The surface that the binder covered was a long, mostly hydrophobic face formed by the helices of a PE domain-containing protein from Glycomyces, with a few acidic side chains along its edges. The binder, a 64-residue miniprotein, laid two helices against it. Computation supplied every structure and every verdict on whether binding rose, fell or held steady; nothing was measured.

The target sequence: MAGGMQIDPDLLEDIGTKLGALGGEFATIAQDFVATMEGLSEAYGSDETGGLILAIHQDILTAFQECLQDASADIEAGAQTLADIGATTRELDDAVASAFSDILGELGA

The starting binder: LRRMLRRRRRRWRRIARGFRDAARDFERFMRREHGELSPDDARAIDLLRRQAAIFDRAADLLNI

A model of the two together, with the target as the first chain:
Amino acid sequence: MAGGMQIDPDLLEDIGTKLGALGGEFATIAQDFVATMEGLSEAYGSDETGGLILAIHQDILTAFQECLQDASADIEAGAQTLADIGATTRELDDAVASAFSDILGELGA
Amino acid sequence: LRRMLRRRRRRWRRIARGFRDAARDFERFMRREHGELSPDDARAIDLLRRQAAIFDRAADLLNI
């Protein structure tokens, strides 16, 4: 089990940054997918067979528009959550270190 | 935190499988109806597979 060591705040923030970058890649690919599917309407809508194929493409696009929105939001939420946890953990670590330095300074004085 | 990460990782793997299954089903249907893929159909299928890969890469980042 890869457990047993504490989660490093720097690692959490790094993972959050990388997830944010993946969210950007997904959004770009999603825009290309929508544009590609919308472009097909000109290729297929000119006869009966083309009309049936176009309807199937539009059904697929409709089903995936909701998934694309939910998917992008889910990655961004995960990225933000990890970044927040990492930042909060670092603030606690710094506060403890600062308090320790103050105590040591008083004893030395 | 570990329970939340496992749950989200599993969800993202499930989403990735969904995109790959959609790409496979779309390809099979279009080949059955047309015999071969148009360039735009092939691109749409490739984009679905790339979206699946992004979710798998995101899930991999949560293996901590």

The first variant made three substitutions in the binder: Ala22→Gly, Glu33→Leu and Leu47→Asp. Ala22 had rested on target Phe64, Glu33 had no stable partner, and Leu47 lay against target Ile29, Asp32 and Phe33. Computed binding went up, and this became the running best. Leu33 reached target Ile53, while Gly22 only grazed Phe64. Asp47 kept the leucine's neighbors and hydrogen-bonded to the backbone of target Phe33, despite the like charge of Asp32 nearby. Either new contact may have helped.

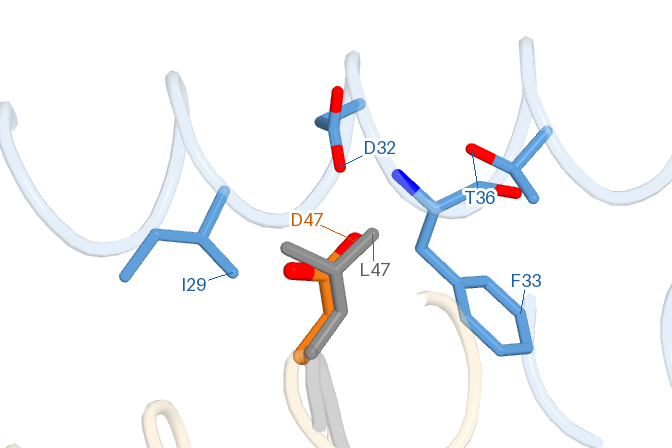
Binder Leu47→Asp beside target Ile29, Asp32 and Phe33, with the old side chain gray, the new one orange and target residues blue. The close-ups each come from a single predicted structure, whose polar contacts are dashed; the discussion ignores those that don't recur across predictions.

Phe19→Trp and Phe26→Trp enlarged two aromatics in the binder's first helix. Phe19 had touched target Phe26, Phe64, Leu68 and Ala71, and binder Phe26 had touched target Met37, His57 and Ile60. The modelled interaction got weaker. Trp19 met only Phe64 and Cys67, and Trp26 traded His57 for target Phe33, suggesting that at least one larger ring fitted poorly.

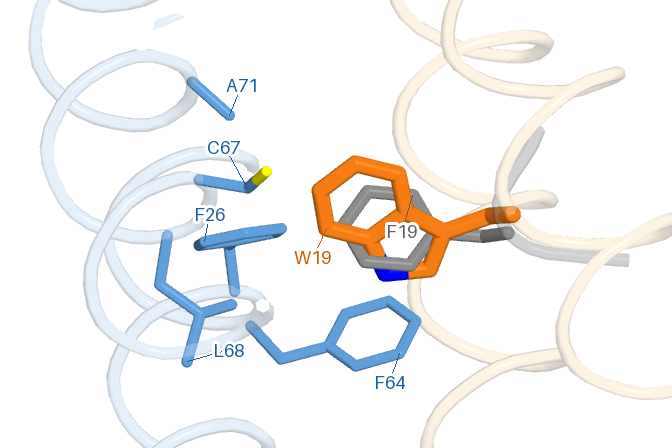
Binder Phe19→Trp with target Phe26, Phe64, Cys67, Leu68 and Ala71.

Next came Arg8→Val and Phe55→Val. The arginine had formed a salt bridge and backbone hydrogen bond with target Asp74 and touched Gly78; the phenylalanine had covered target Phe26, Ala71 and Ile75. Computed binding stayed about level. Val8 lost hold of the target and Val55 kept only Phe26, so the lost contacts were apparently dispensable here.

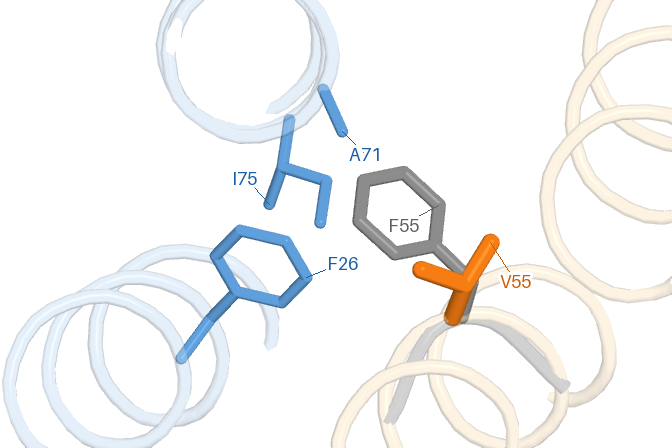
Binder Phe55→Val with target Phe26, Ala71 and Ile75.

Another variant combined Met4→Leu, Gln51→Leu and Leu61→Asp. Met4 had skimmed target Thr81, Leu82 and Ile85. Gln51 had lain against target Phe26 and Ile29, hydrogen-bonding to the backbone of the former, and Leu61 against target Lys18 and Leu19. The modelled interaction hardly changed. Leu4 and Asp61 made only glancing contacts, and Leu51 kept the packing without the hydrogen bond. The positions near the binder's ends seemed forgiving.

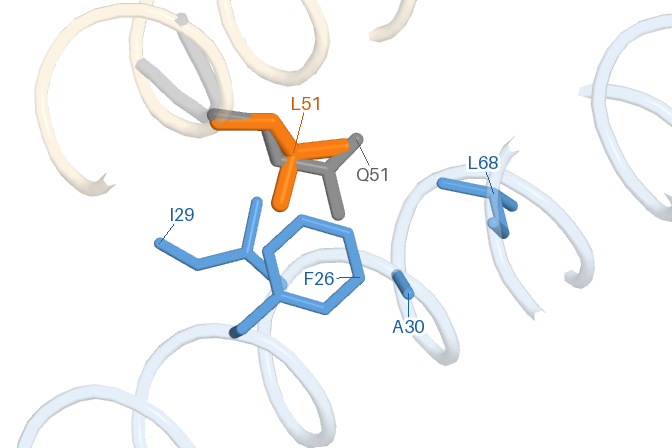
Binder Gln51→Leu with target Phe26, Ile29, Ala30 and Leu68.

Arg2→Lys, Leu33→Glu and Asp41→Trp followed. Arg2 had brushed target Ile7, Leu33 had covered target Ile53, and Asp41 had hydrogen-bonded to target Tyr44 and His57. Down went computed binding. Lys2 found target Met5, and Trp41 spread over target Met37, Leu40, Tyr44 and His57, but Glu33 made no lasting contact. Uncovering Ile53 or crowding in a tryptophan could each have been the cost.

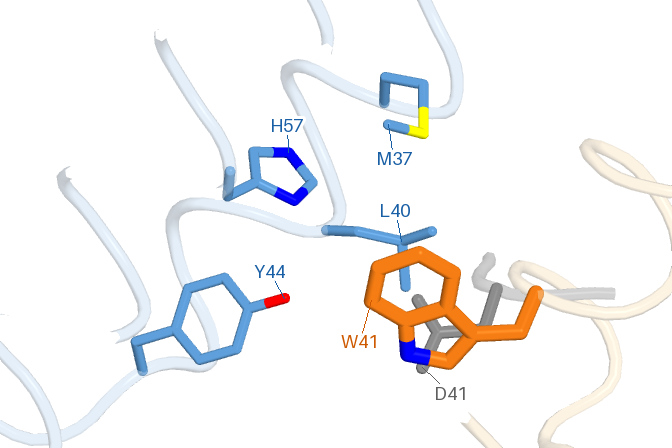
Binder Asp41→Trp with target Met37, Leu40, Tyr44 and His57.

Gln51→Leu was then tried alone, again replacing the amide that bonded to the backbone of target Phe26. The modelled interaction held steady. Leucine still touched target Phe26 and Ile29, and its greater hydrophobicity may have offset the missing hydrogen bond.

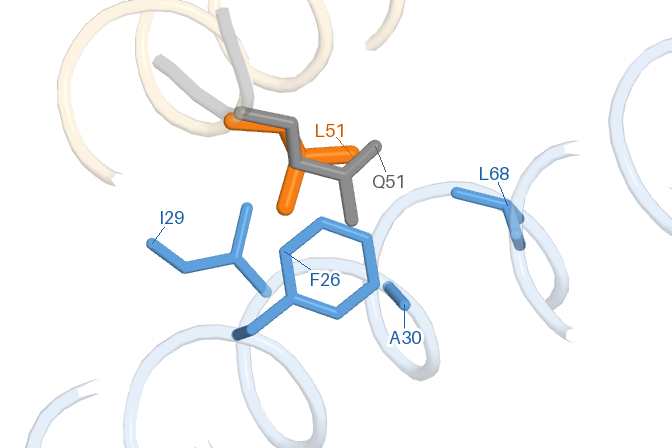
Binder Gln51→Leu near target Phe26 and Ile29.

The same Gln51→Leu was joined by Arg50→Phe and Arg57→Lys. Arg50 had leaned on target Ile29, while Arg57 had touched target Leu22 and paired with Glu25. Computed binding was essentially unchanged. Phe50 lay across Glu25 and Ile29, Leu51 packed as before, and Lys57 kept Leu22 but lost the salt bridge. That ion pair was perhaps worth little, or was repaid by the added packing.

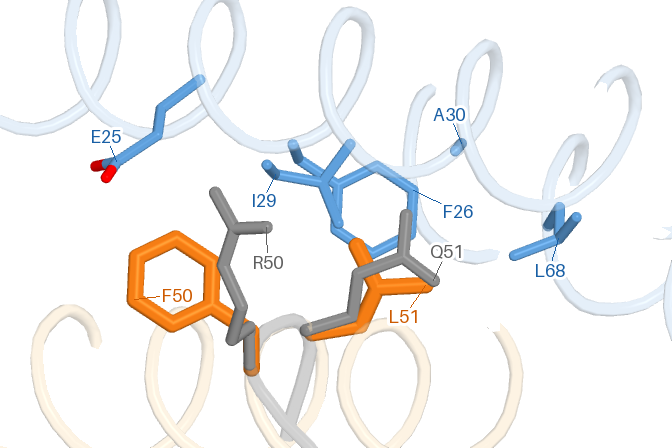
Binder Gln51→Leu and Arg50→Phe with target Glu25, Phe26 and Ile29.

Arg43→Glu reversed the charge of a binder residue that had formed a salt bridge with target Asp32. This weakened the modelled interaction. Glu43 merely brushed target Thr36, and binder Asp47 drew away from Asp32. The arginine had probably eased the repulsion between those two aspartates, whereas glutamate added another negative charge.

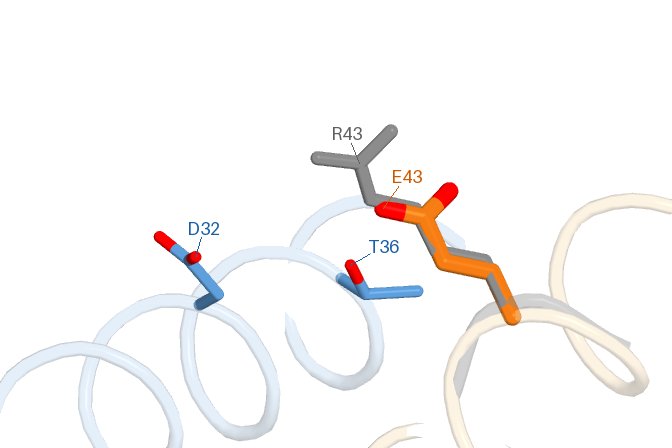
Binder Arg43→Glu with target Asp32 and Thr36.

Asp41→Ala removed the binder carboxylate that hydrogen-bonded to target Tyr44 and His57. Computed binding went up, and the substitution entered the running best. Ala41 settled against target Leu40. Elsewhere, binder Phe29 reached target Ile60 and Arg43 regained target Thr36, though binder Met30 left His57. Stripping water from a carboxylate is costly, and the hydrogen bonds may not have covered that cost.

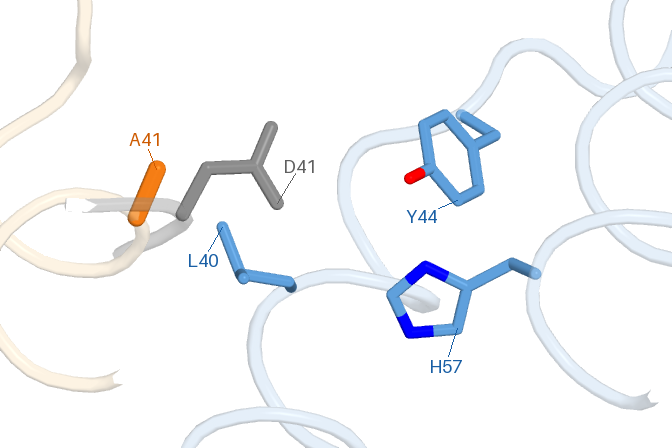
Binder Asp41→Ala with target Leu40, Tyr44 and His57.

Ile64→Gln altered the binder's C-terminal residue, which had rested on target Leu11 and Ile15. Little happened to the modelled interaction. The glutamine found no regular partner, so this chain end probably contributed little.

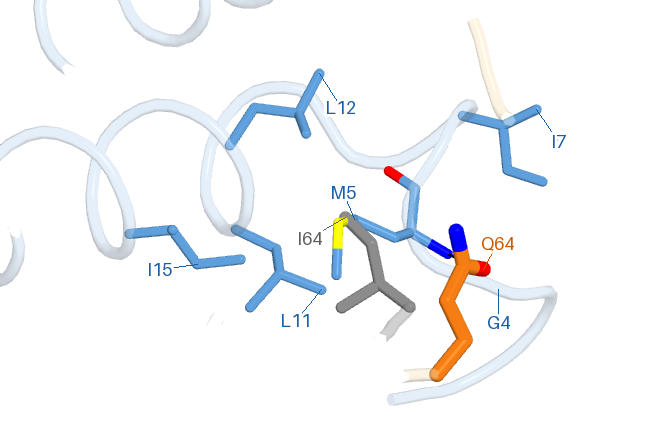
Binder Ile64→Gln with target Ile7, Leu11, Leu12 and Ile15.

Arg8→Ile came with Ala58→Pro. Arg8 had engaged target Asp74 and Gly78, while Ala58, in the second helix, had only light contact with target Leu19, Leu22 and Ile75. Computed binding fell sharply, and the binder could not be placed reliably on the target. Since the similar valine had been tolerated at position 8, the likelier cause was proline, which disrupts a helix's backbone hydrogen bonds.

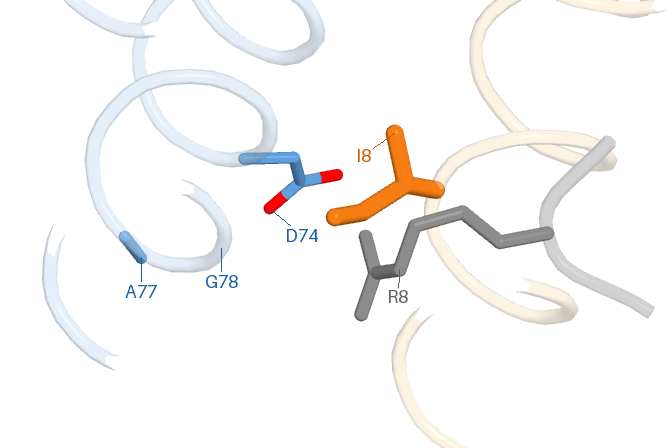
Binder Arg8→Ile with target Asp74, Ala77 and Gly78.

Phe19→Tyr added a hydroxyl to the binder ring that sat among target Phe26, Leu68 and Ala71. The modelled interaction became much weaker. The binder shifted, Tyr19 touched target Phe26 and Phe100, and binder Arg11 and Trp12 no longer packed against target Asp74. This nonpolar pocket apparently offered neither room nor a partner for a hydroxyl.

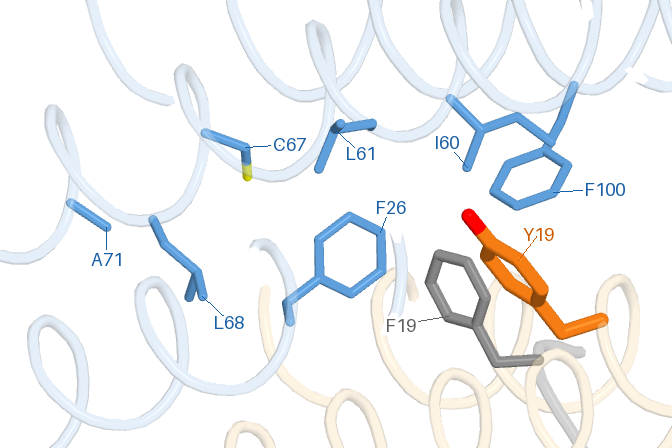
Binder Phe19→Tyr with target Phe26, Leu68, Ala71 and Phe100.

Ile54→Tyr changed a second-helix residue nestled against target Leu22, Glu25 and Phe26. Computed binding dropped steeply. No trustworthy arrangement of the complex emerged, leaving no contacts to read, but a long, rigid ring may have been too large for the isoleucine's space.

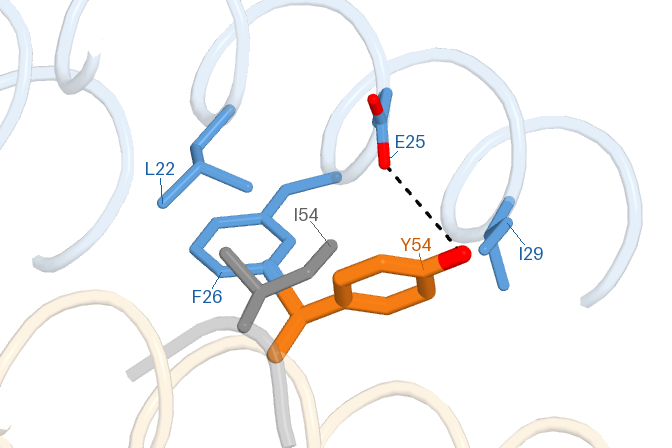
Binder Ile54→Tyr with target Leu22, Glu25, Phe26 and Ile29.

Gly22→Leu was paired with Gln51→Leu. The glycine had sat just within reach of target Phe64, and the glutamine against target Phe26 and Ile29. The result was a weaker modelled interaction. Both leucines packed on those same partners, but binder Phe19, Phe29 and Ala44 lost target Ala71, Ile60 and Met37, respectively. As Leu51 alone had been neutral earlier, bulk at position 22 probably propped the surfaces apart.

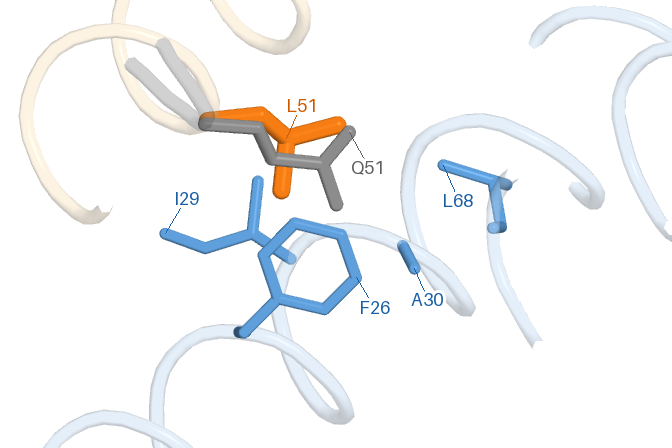
Binder Gln51→Leu among target Phe26, Ile29, Ala30 and Leu68.

Phe19→Ser, Gly22→Ser and Asp47→Asn were made together. Phe19 had filled its pocket by target Leu68, Gly22 had bordered target Phe64, and Asp47 had touched target Ile29 and Phe33, close to Asp32. Computed binding went down a long way. Ser22 met Phe64 and Asn47 hydrogen-bonded to Asp32, but Ser19 held on to nothing. The emptied pocket was the most plausible cause, though it was not isolated.

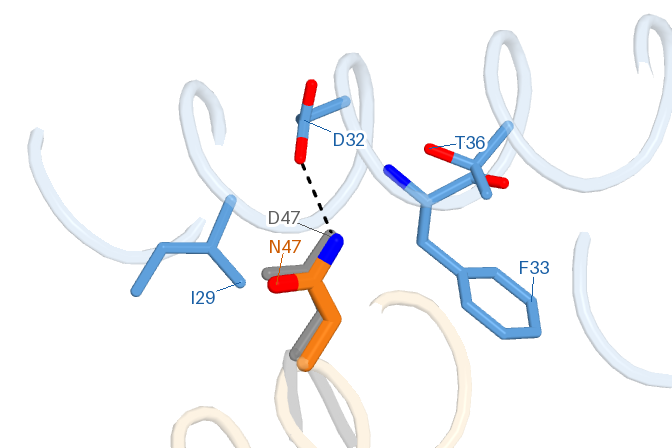
Binder Asp47→Asn with target Ile29, Asp32, Phe33 and Thr36.

Another trio was Phe19→Val, Leu33→Lys and Phe55→Ile. The two binder phenylalanines had shared target Phe26 and Ala71, and Leu33 had covered target Ile53. A far weaker modelled interaction resulted, with the binder displaced. Val19 only grazed target Phe100, Lys33 formed a salt bridge with the target's own Asp47, and Ile55 touched target Phe26 and Phe64. Position 55 had accepted valine before, so suspicion fell mainly on positions 19 and 33.

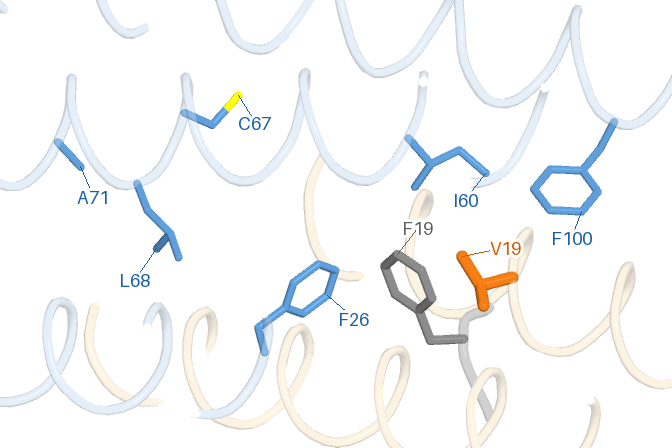
Binder Phe19→Val with target Phe26, Leu68, Ala71 and Phe100.

Arg8→Met and Phe26→Tyr replaced the binder arginine paired with target Asp74 and the ring lying on target Met37 and Ile60. The modelled interaction got stronger, making this the running best. Met8 kept only target Gly78. Tyr26 retained its packing, added target His57 and Phe64, and hydrogen-bonded to His57, while binder His34 gained a hydrogen bond to target Tyr44. Unlike Tyr19, this tyrosine had a partner for its hydroxyl, which may explain the gain, although Met8 could have contributed.

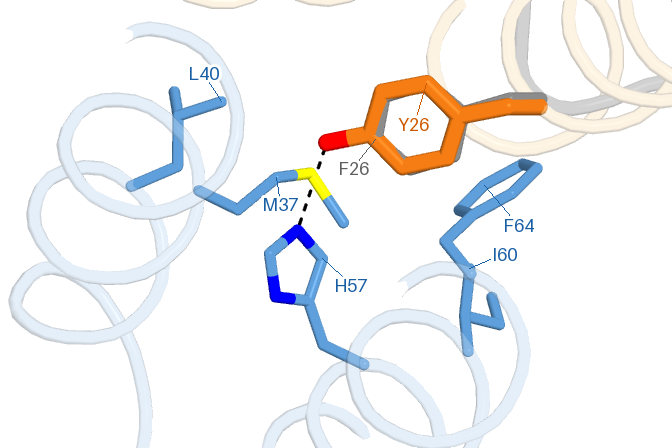
Binder Phe26→Tyr with target Met37, His57, Ile60 and Phe64.

Tyr26→Phe, Asp47→Leu and Gln51→Lys changed three binder residues that had hydrogen-bonded, respectively, to target His57 and to the backbones of target Phe33 and Phe26. Computed binding went down heavily. Binder Phe26 touched only target Met37 and Leu40, Leu47 lay on target Ile29, Asp32 and Phe33, and Lys51 extended among hydrophobic residues, including target Phe33 and Leu68. All three hydrogen bonds disappeared, as did that of binder His34. Their combined loss, with a charge in nonpolar surroundings, could account for the fall.

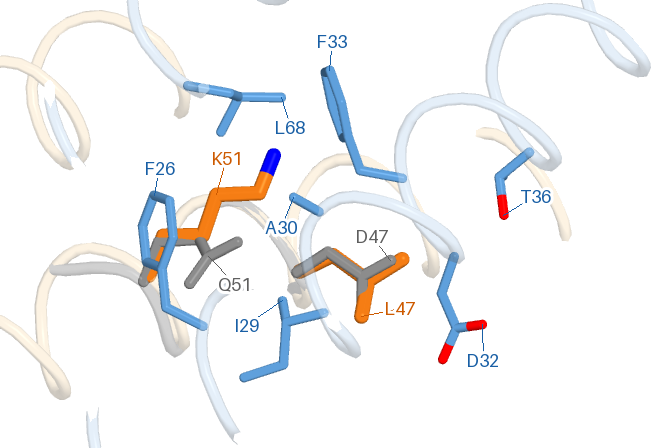
Binder Gln51→Lys and Asp47→Leu with target Phe26, Ile29, Asp32, Phe33 and Leu68.

The best design overall therefore carried Arg8→Met, Ala22→Gly, Phe26→Tyr, Glu33→Leu, Asp41→Ala and Leu47→Asp. Its computed binding was far stronger than that of the starting binder, and its interface was predicted with confidence.

Its sequence: LRRMLRRMRRRWRRIARGFRDGARDYERFMRRLHGELSPDAARAIDDLRRQAAIFDRAADLLNI

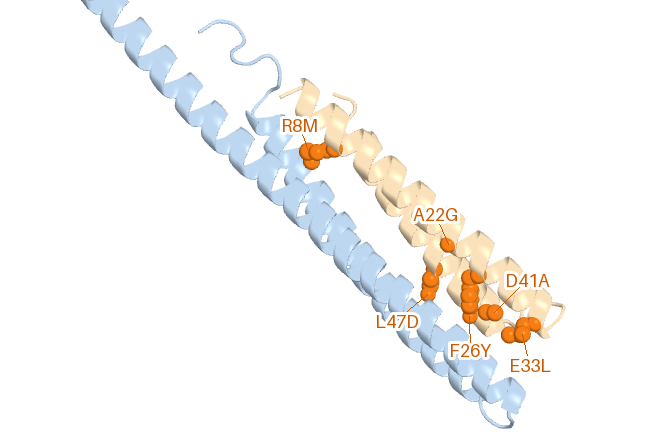
The whole final complex, with the target pale blue, the binder pale orange and the side chains that differ from the start as orange spheres.

For this target, the predictions favored a closely fitted hydrophobic center. They preferred phenylalanine at binder position 19, among target Phe26, Leu68 and Ala71, and isoleucine over tyrosine at 54, beside target Leu22. They also favored a small residue at 22, facing target Phe64, alanine at 41, against target Leu40, and probably leucine at 33, over target Ile53. Polar groups did best with suitable partners: binder Arg43 with target Asp32 and, on less direct evidence, binder Tyr26 with target His57 and binder Asp47 with the backbone of target Phe33. Binder positions 8, 55 and 64 looked more tolerant, and 51 accepted glutamine or leucine.

The predictions argued against a hydroxyl at binder position 19, a large ring at 54 and a negative charge at 43. From combined substitutions, they also cautioned against resizing residue 19, bulk at 22, charge at 33 or 51, and proline within the second helix.